# A helical minibinder on the β-sheet of a yeast ferroxidase

A tryptophan lay amid the strands that formed the binding site on this ferroxidase from Saccharomycetaceae. Around its broad indole ring were valines, prolines, small polar side chains and an arginine.

Target sequence: MRAPPELAQLTPQAYHKQADEFLNDLLDRLEALGDERPDIIADSEYSQGVLTLSVPALGTYVINKQPPNKQIWLSSPVSGPNRYDLIDGEWVSLRDGSRLMAVLSRELGRALDNPDYAL

Starting minibinder, 91 residues: SLAHLSDEEAERLIEEIVRRVKAGRPAEGLAILFKAVNQLEDSLRAIEVQEQLLKRLEEEYRKRPSAALRQAVEWTRELLEDYQRAYAAAQ

This is the structural model for those sequences.
Amino acid sequence: MRAPPELAQLTPQAYHKQADEFLNDLLDRLEALGDERPDIIADSEYSQGVLTLSVPALGTYVINKQPPNKQIWLSSPVSGPNRYDLIDGEWVSLRDGSRLMAVLSRELGRALDNPDYAL
Amino acid sequence: SLAHLSDEEAERLIEEIVRRVKAGRPAEGLAILFKAVNQLEDSLRAIEVQEQLLKRLEEEYRKRPSAALRQAVEWTRELLEDYQRAYAAAQ
């Protein structure tokens, strides 16, 4: 017997929709930050499922869709690699329970010298 | 086209990735890889390209070990394993 559809897993179509919505929203926020603080965000781009973010003080972030697992991967120059699953509308790491947006906000907050920063 | 990658295109892709990694920019190399495999509709082709890249990165690491090459090898292995598991599950 297979698990009921609502309990089994995210469809490929819903995954791409949710991941693209998240990554495009993230790009919009990073572009707004880069407009305000070009000394902190040198460049941000979302193309072909891959978001690249250049933060001179920290290094280069890569945040990308991982369709085979229906995940988003983070390659952070600060915290290293992590994988995020879509859980209750949020991208969450099963390794450490962190939310992807919260990790990015905290790490950028350090570059901004603002511990309360939120994207 | 974007749904298909010729042998010549795959070789140029692999050379570009390796060049970025050897220059100490493994994240840039991996971004190129992720973009390419995200566009490939043929999962066997995506696996094949990753296998070719992994072999090449391992060769370069053996010649001249570096943190950038080690990182690129590790991430390419993880990516390949994900694709292999997904392909096997679909059979």

All structures and binding changes were computed, not measured, and reflect how a prediction model rated each variant's interface.

Two binder helices met the target. On helix 2, Phe34 lay against target Val62, Asn64 and Trp73, while Lys35, Asn38 and Gln39 gathered at the target's Gln48 loop. Helix 4 reached target Ser75, Arg83 and the stretch from Gln66 to Asn69. Each variant made replacements in the best design so far and was carried forward only if it ranked higher.

## Around the target's Pro68 and Thr60

Asp82Glu/Tyr83Phe altered two neighbours on helix 4. The aspartate had hydrogen-bonded to target Gln66 and Asn69 and formed a salt bridge with target Arg83, and the tyrosine had rested on target Pro68. The variant scored below the start. Its glutamate kept the bridge and reached target Trp73 but lost both hydrogen bonds, the phenylalanine shifted to target Gln66, and binder Glu78 lost its own bridge. The longer acid may have fitted this polar cluster poorly, though neither replacement was tested alone.

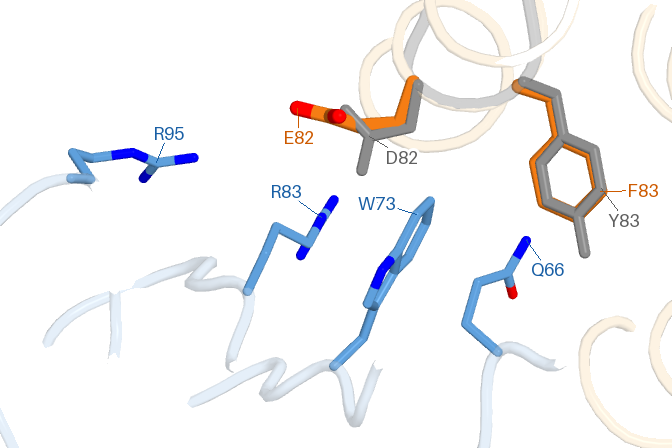
Asp82Glu/Tyr83Phe near target Gln66, Trp73 and Arg83, with the old binder laid onto the new pose, old side chains in gray, new ones in orange and target residues in blue. Dashes in these pictures mark polar contacts in a single prediction; only those that persist from model to model count as bonds in the text.

Ala27Pro replaced a helix 2 residue that only grazed target Thr60 and Val62. It brought a predicted gain and was kept. Proline touched the pair just as lightly, but binder Lys35 acquired a hydrogen bond to target Ser47. A more constrained backbone may have adjusted how the helix sat, since the local contacts offered no explanation.

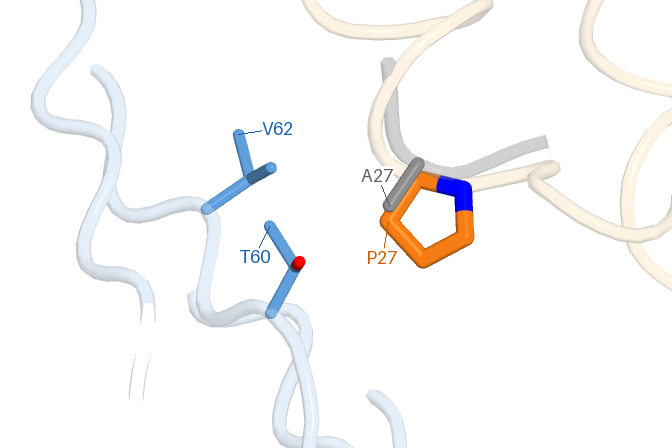
Ala27Pro beside target Thr60 and Val62.

Tyr83Val exchanged the ring on target Pro68 for a short, branched side chain. The variant ranked far lower. Valine hardly reached the proline, and binder Lys35 lost its hydrogen bond. Aromatic faces stack well on proline rings, an interaction that valine probably could not make up for.

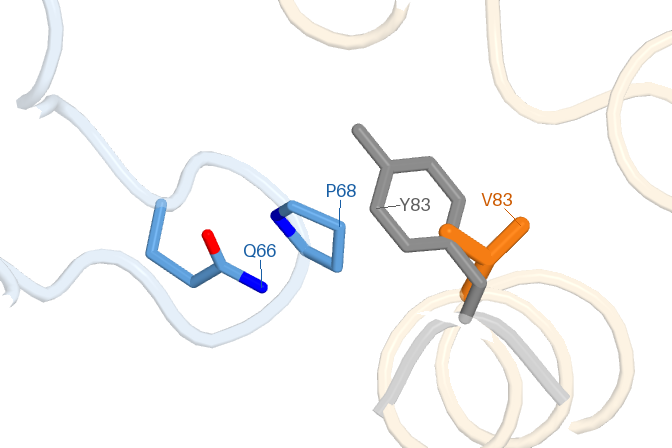
Tyr83Val with target Gln66 and Pro68.

Glu28Asn/Ala86Pro changed a glutamate hydrogen-bonded to target Thr60 and an alanine lying against target Pro68. The predicted loss was large, and the binder could not be placed reliably. Proline may have disrupted helix 4, but its effect could not be separated from the asparagine's.

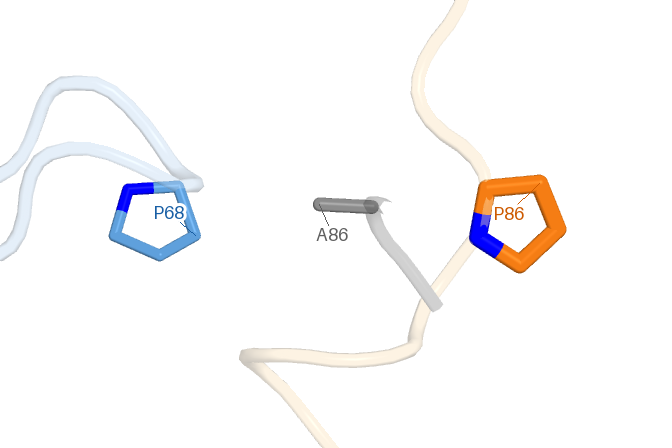
Ala86Pro near target Pro68, with the variant laid onto the earlier design's pose.

Glu78Asp/Tyr83Asp shortened an acid that touched target Trp73 and paired with target Arg83, and also replaced the ring on target Pro68. It scored far below the best design so far. Binder Asp78 kept the salt bridge but left the tryptophan, while binder Asp83 only brushed target Gln66 and Pro68. Reduced packing at either position could have been responsible.

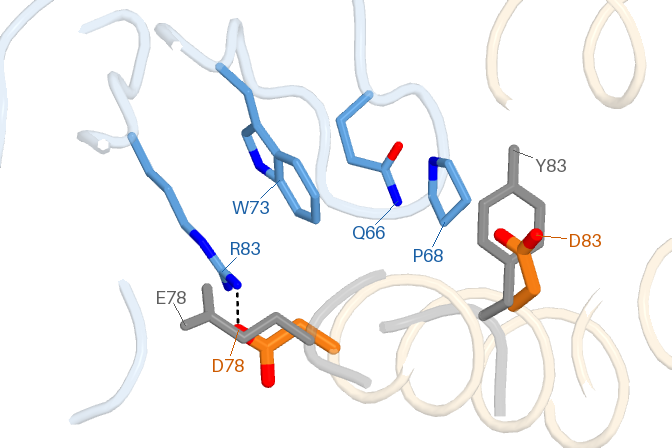
Glu78Asp/Tyr83Asp among target Gln66, Pro68, Trp73 and Arg83.

Glu28Tyr/Leu79Tyr put rings in place of the glutamate bonded to target Thr60 and a leucine lying on target Trp73. A large predicted loss followed. Each tyrosine packed against its predecessor's partner, but the hydrogen bond disappeared, as did contacts from binder Ala31, Gln39 and Trp75. The added bulk may have shifted the helices.

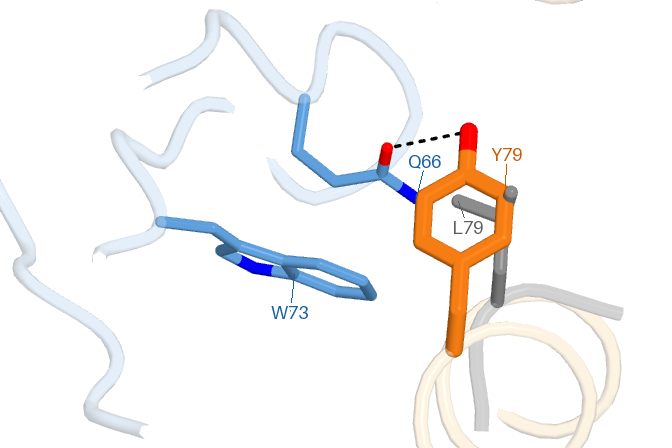
Leu79Tyr next to target Gln66 and Trp73.

Glu28Tyr was then made alone, again replacing the partner of target Thr60. This too ranked far lower. The ring leaned on the threonine without a hydrogen bond, and other contacts held. This replacement thus sufficed for a large predicted loss, perhaps because a carboxylate suited the threonine hydroxyl better than a bulky ring did.

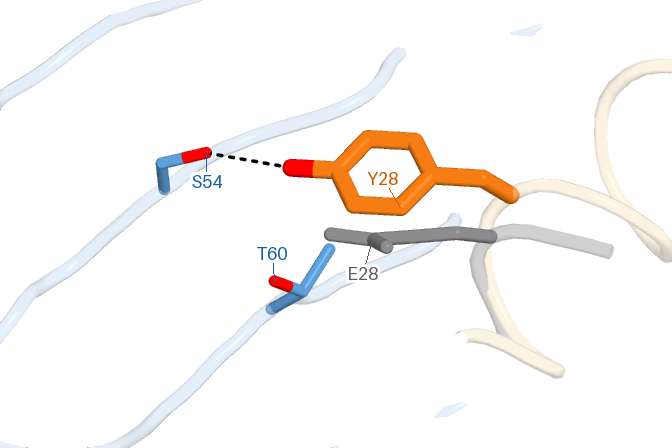
Glu28Tyr with target Ser54 and Thr60.

## The sheet face and the Gln48 loop

Trp75Tyr/Leu79Val reduced two side chains on target Trp73, the first of which also covered target Ser75 and Pro81. The variant scored below the best design so far. Both new residues kept the same partners, although binder Lys35 lost its hydrogen bond. Looser packing was a possible cause, but neither replacement could be singled out.

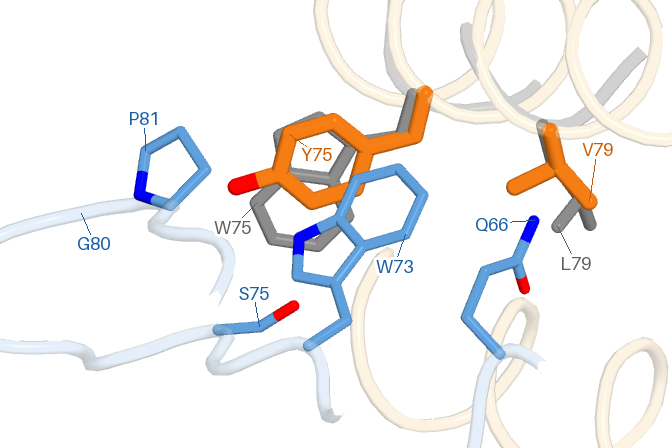
Trp75Tyr/Leu79Val facing target Trp73, Ser75 and Pro81.

Lys35Asn shortened the residue that bonded to target Ser47 and ran along target Gln48 and Val50. The result was a large predicted loss. Asparagine retained only the valine contact, and was apparently too short to reach the rest.

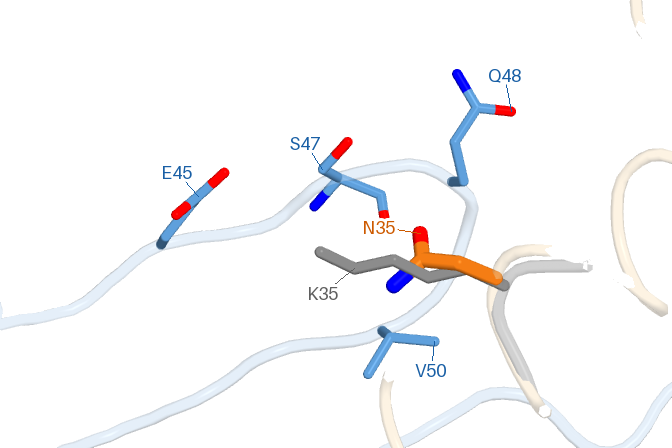
Lys35Asn near target Glu45, Ser47, Gln48 and Val50.

Lys35Leu offered those same three target residues a purely nonpolar side chain. It also scored far below the lysine design. The binder adopted a different pose, with leucine on target Val62. Together, the two variants suggested that the site favored both lysine's long hydrocarbon stem and its charged, hydrogen-bonding tip.

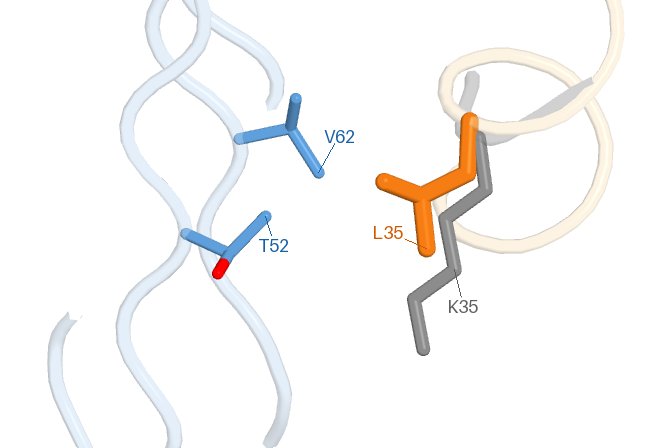
Lys35Leu with target Thr52 and Val62, the old binder laid onto the new pose.

Phe34Asn removed the ring spanning target Val62, Asn64 and Trp73, and the variant ranked lower. The new amide hydrogen-bonded to target Asn64 but touched neither hydrophobic neighbour. One polar bond seemed a poor exchange for covering that nonpolar surface.

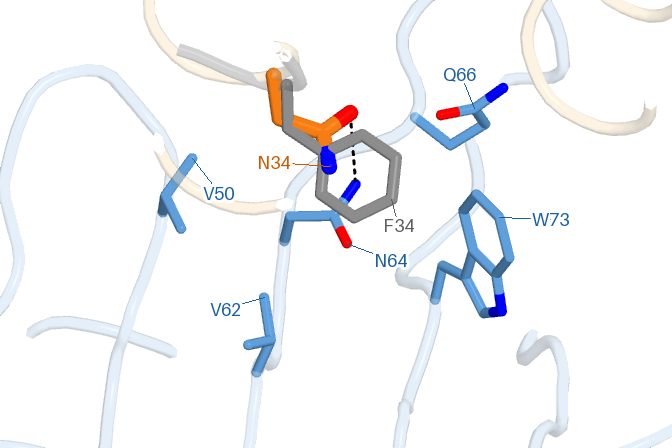
Phe34Asn over target Val62, Asn64 and Trp73.

Trp75Arg replaced the binder's indole, which had lain against target Trp73, Ser75 and Pro81. It scored above the best design so far and took its place. Arginine preserved the packing on the tryptophan and proline, and added hydrogen bonds to target Ser75 and the backbone of target Leu74. Its stem and polar tip probably suited this mixed surface well enough to offset the loss of binder Glu78's salt bridge and binder Ala31's contact with target Val62.

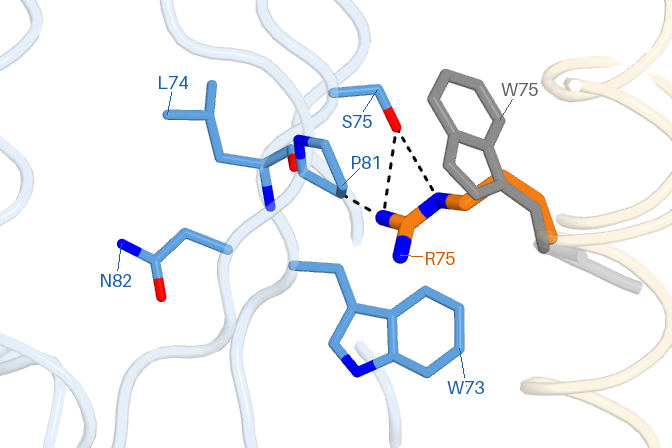
Trp75Arg alongside target Trp73, Leu74, Ser75 and Pro81.

Phe34Tyr/Asp82Asn added a hydroxyl to the ring on target Val62, Asn64 and Trp73, and neutralized the acid that met target Gln66, Asn69 and Arg83. The variant ranked far lower, and no dependable arrangement of the complex emerged. Burying a hydroxyl or removing a charge pair could each have been costly.

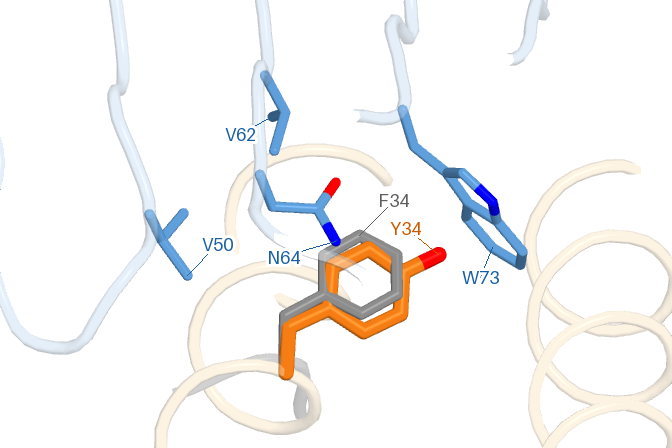
Phe34Tyr near target Val50, Val62, Asn64 and Trp73, with the variant laid onto the earlier design's pose.

Leu79Ala trimmed the side chain on target Trp73 to a methyl group. The predicted loss was large. Alanine scarcely reached target Gln66 or Trp73, and the binder sat differently, suggesting that leucine's bulk had helped to seat helix 4.

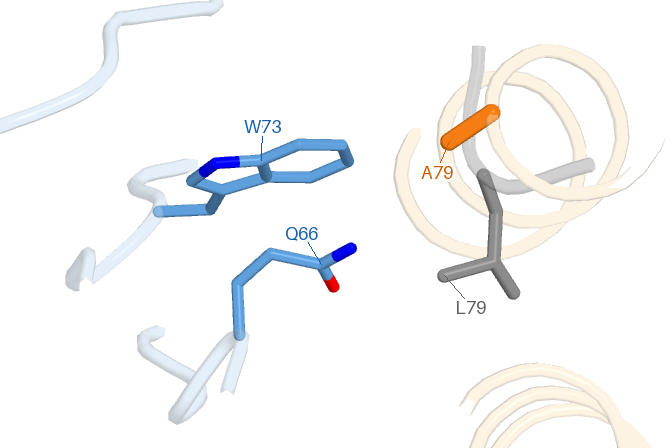
Leu79Ala opposite target Gln66 and Trp73.

## The rim of the interface

Gln39Leu changed a residue that leaned on target Gln48. The ranking was essentially unchanged. Leucine made only glancing contact there, while elsewhere binder Glu28 gained a hydrogen bond to target Thr60 and binder Arg75 lost one to target Ser75. The glutamine appeared to contribute little, but it stayed in the design.

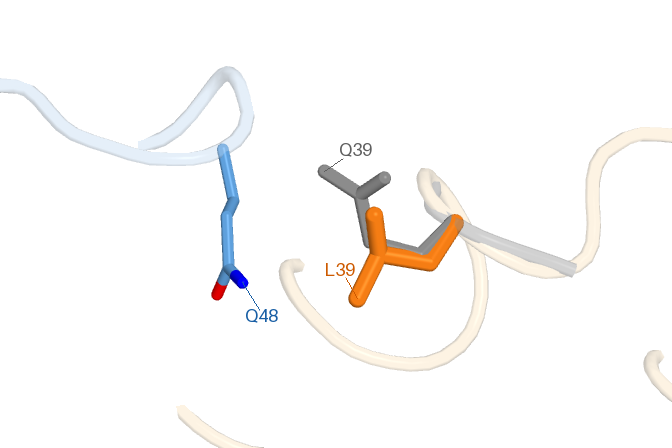
Gln39Leu beside target Gln48.

Pro27Ala/Ala90Ser restored alanine where proline touched target Thr60, and altered a helix 4 position with no lasting target contact. The pair ranked higher and was carried forward. Binder Ala27 still met the threonine, Ser90 found no steady partner, and Arg75 gained a hydrogen bond to the backbone of target Asn82. That bond may have helped, but contacts at the replaced positions did not explain the result, and neither replacement could be credited alone.

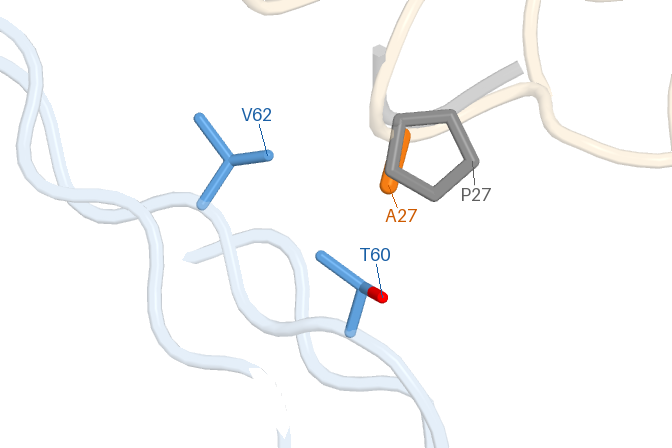
Pro27Ala with target Thr60 and Val62.

Thr76Leu replaced another residue without a consistent target partner. It scored about level with the best design so far and was not kept. Leucine likewise made no stable contact, and small gains and losses elsewhere seemed to cancel.

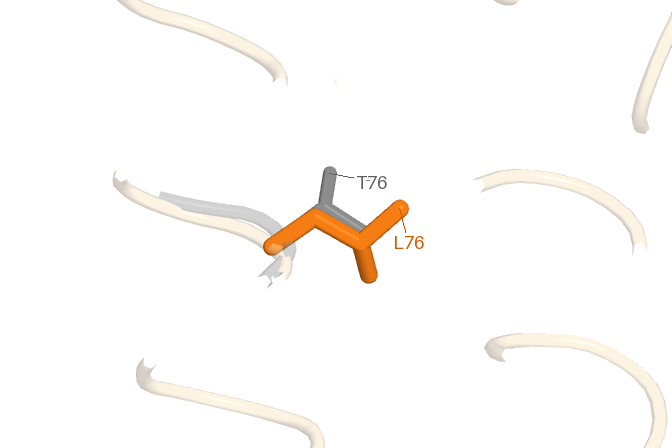
Thr76Leu, with no target residue close enough to be drawn.

## Helix 4 over the target's Trp73 and Arg83

Leu79Glu introduced a charge where leucine had covered target Trp73. This gave a predicted loss. Glutamate still touched the ring and bonded to target Gln66, but binder Arg75 lost both bonds to the target backbone. The cost of burying a carboxylate probably outweighed the new polar contacts.

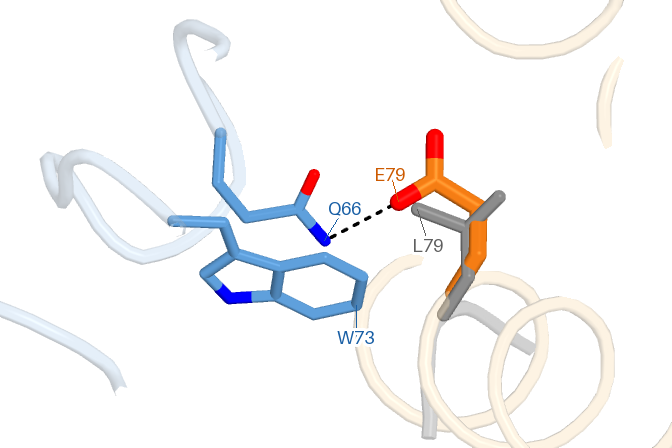
Leu79Glu against target Gln66 and Trp73.

Glu78Ile removed the acid that lay on target Trp73 and was once more paired with target Arg83. The variant scored far below the best design so far. Isoleucine kept the ring contact but could form no salt bridge, and binder Arg75 lost its backbone bonds and its contact with target Pro81. The position appeared to need charge as well as packing.

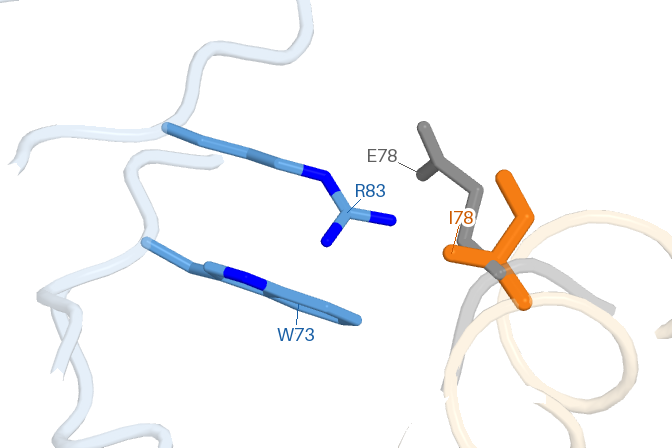
Glu78Ile with target Trp73 and Arg83.

## The interface as a whole

The best design overall came from the Pro27Ala/Ala90Ser variant. With position 27 back to alanine, it differed from the start only by Trp75Arg/Ala90Ser, yet it ranked far higher and its interface was predicted with confidence.

Final sequence: SLAHLSDEEAERLIEEIVRRVKAGRPAEGLAILFKAVNQLEDSLRAIEVQEQLLKRLEEEYRKRPSAALRQAVERTRELLEDYQRAYAASQ

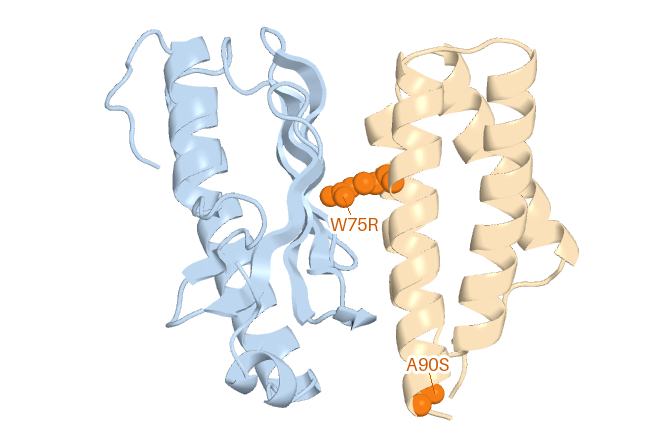
The final complex, with the target in pale blue, the binder in pale orange and side chains that differ from the start as orange spheres.

The predictions favored a binder that surrounded target Trp73 with close packing and reached outward with polar groups. On binder helix 2, this meant phenylalanine at 34, a long lysine at 35 to reach target Ser47, and glutamate rather than tyrosine at 28. Binder Asn38 bonded to the target loop's backbone but was never varied. On helix 4, it meant arginine at 75 for packing and backbone hydrogen bonds, leucine at 79 on the indole, and tyrosine at 83 on target Pro68. Binder Glu78 and Asp82 both paired with target Arg83, although the evidence for Asp82 came only from double replacements.

The predictions disfavored shortening these side chains, making binder positions 34 or 79 polar, and making 35 or 78 purely hydrophobic. Binder positions 39 and 76 accepted leucine with little change in predicted binding.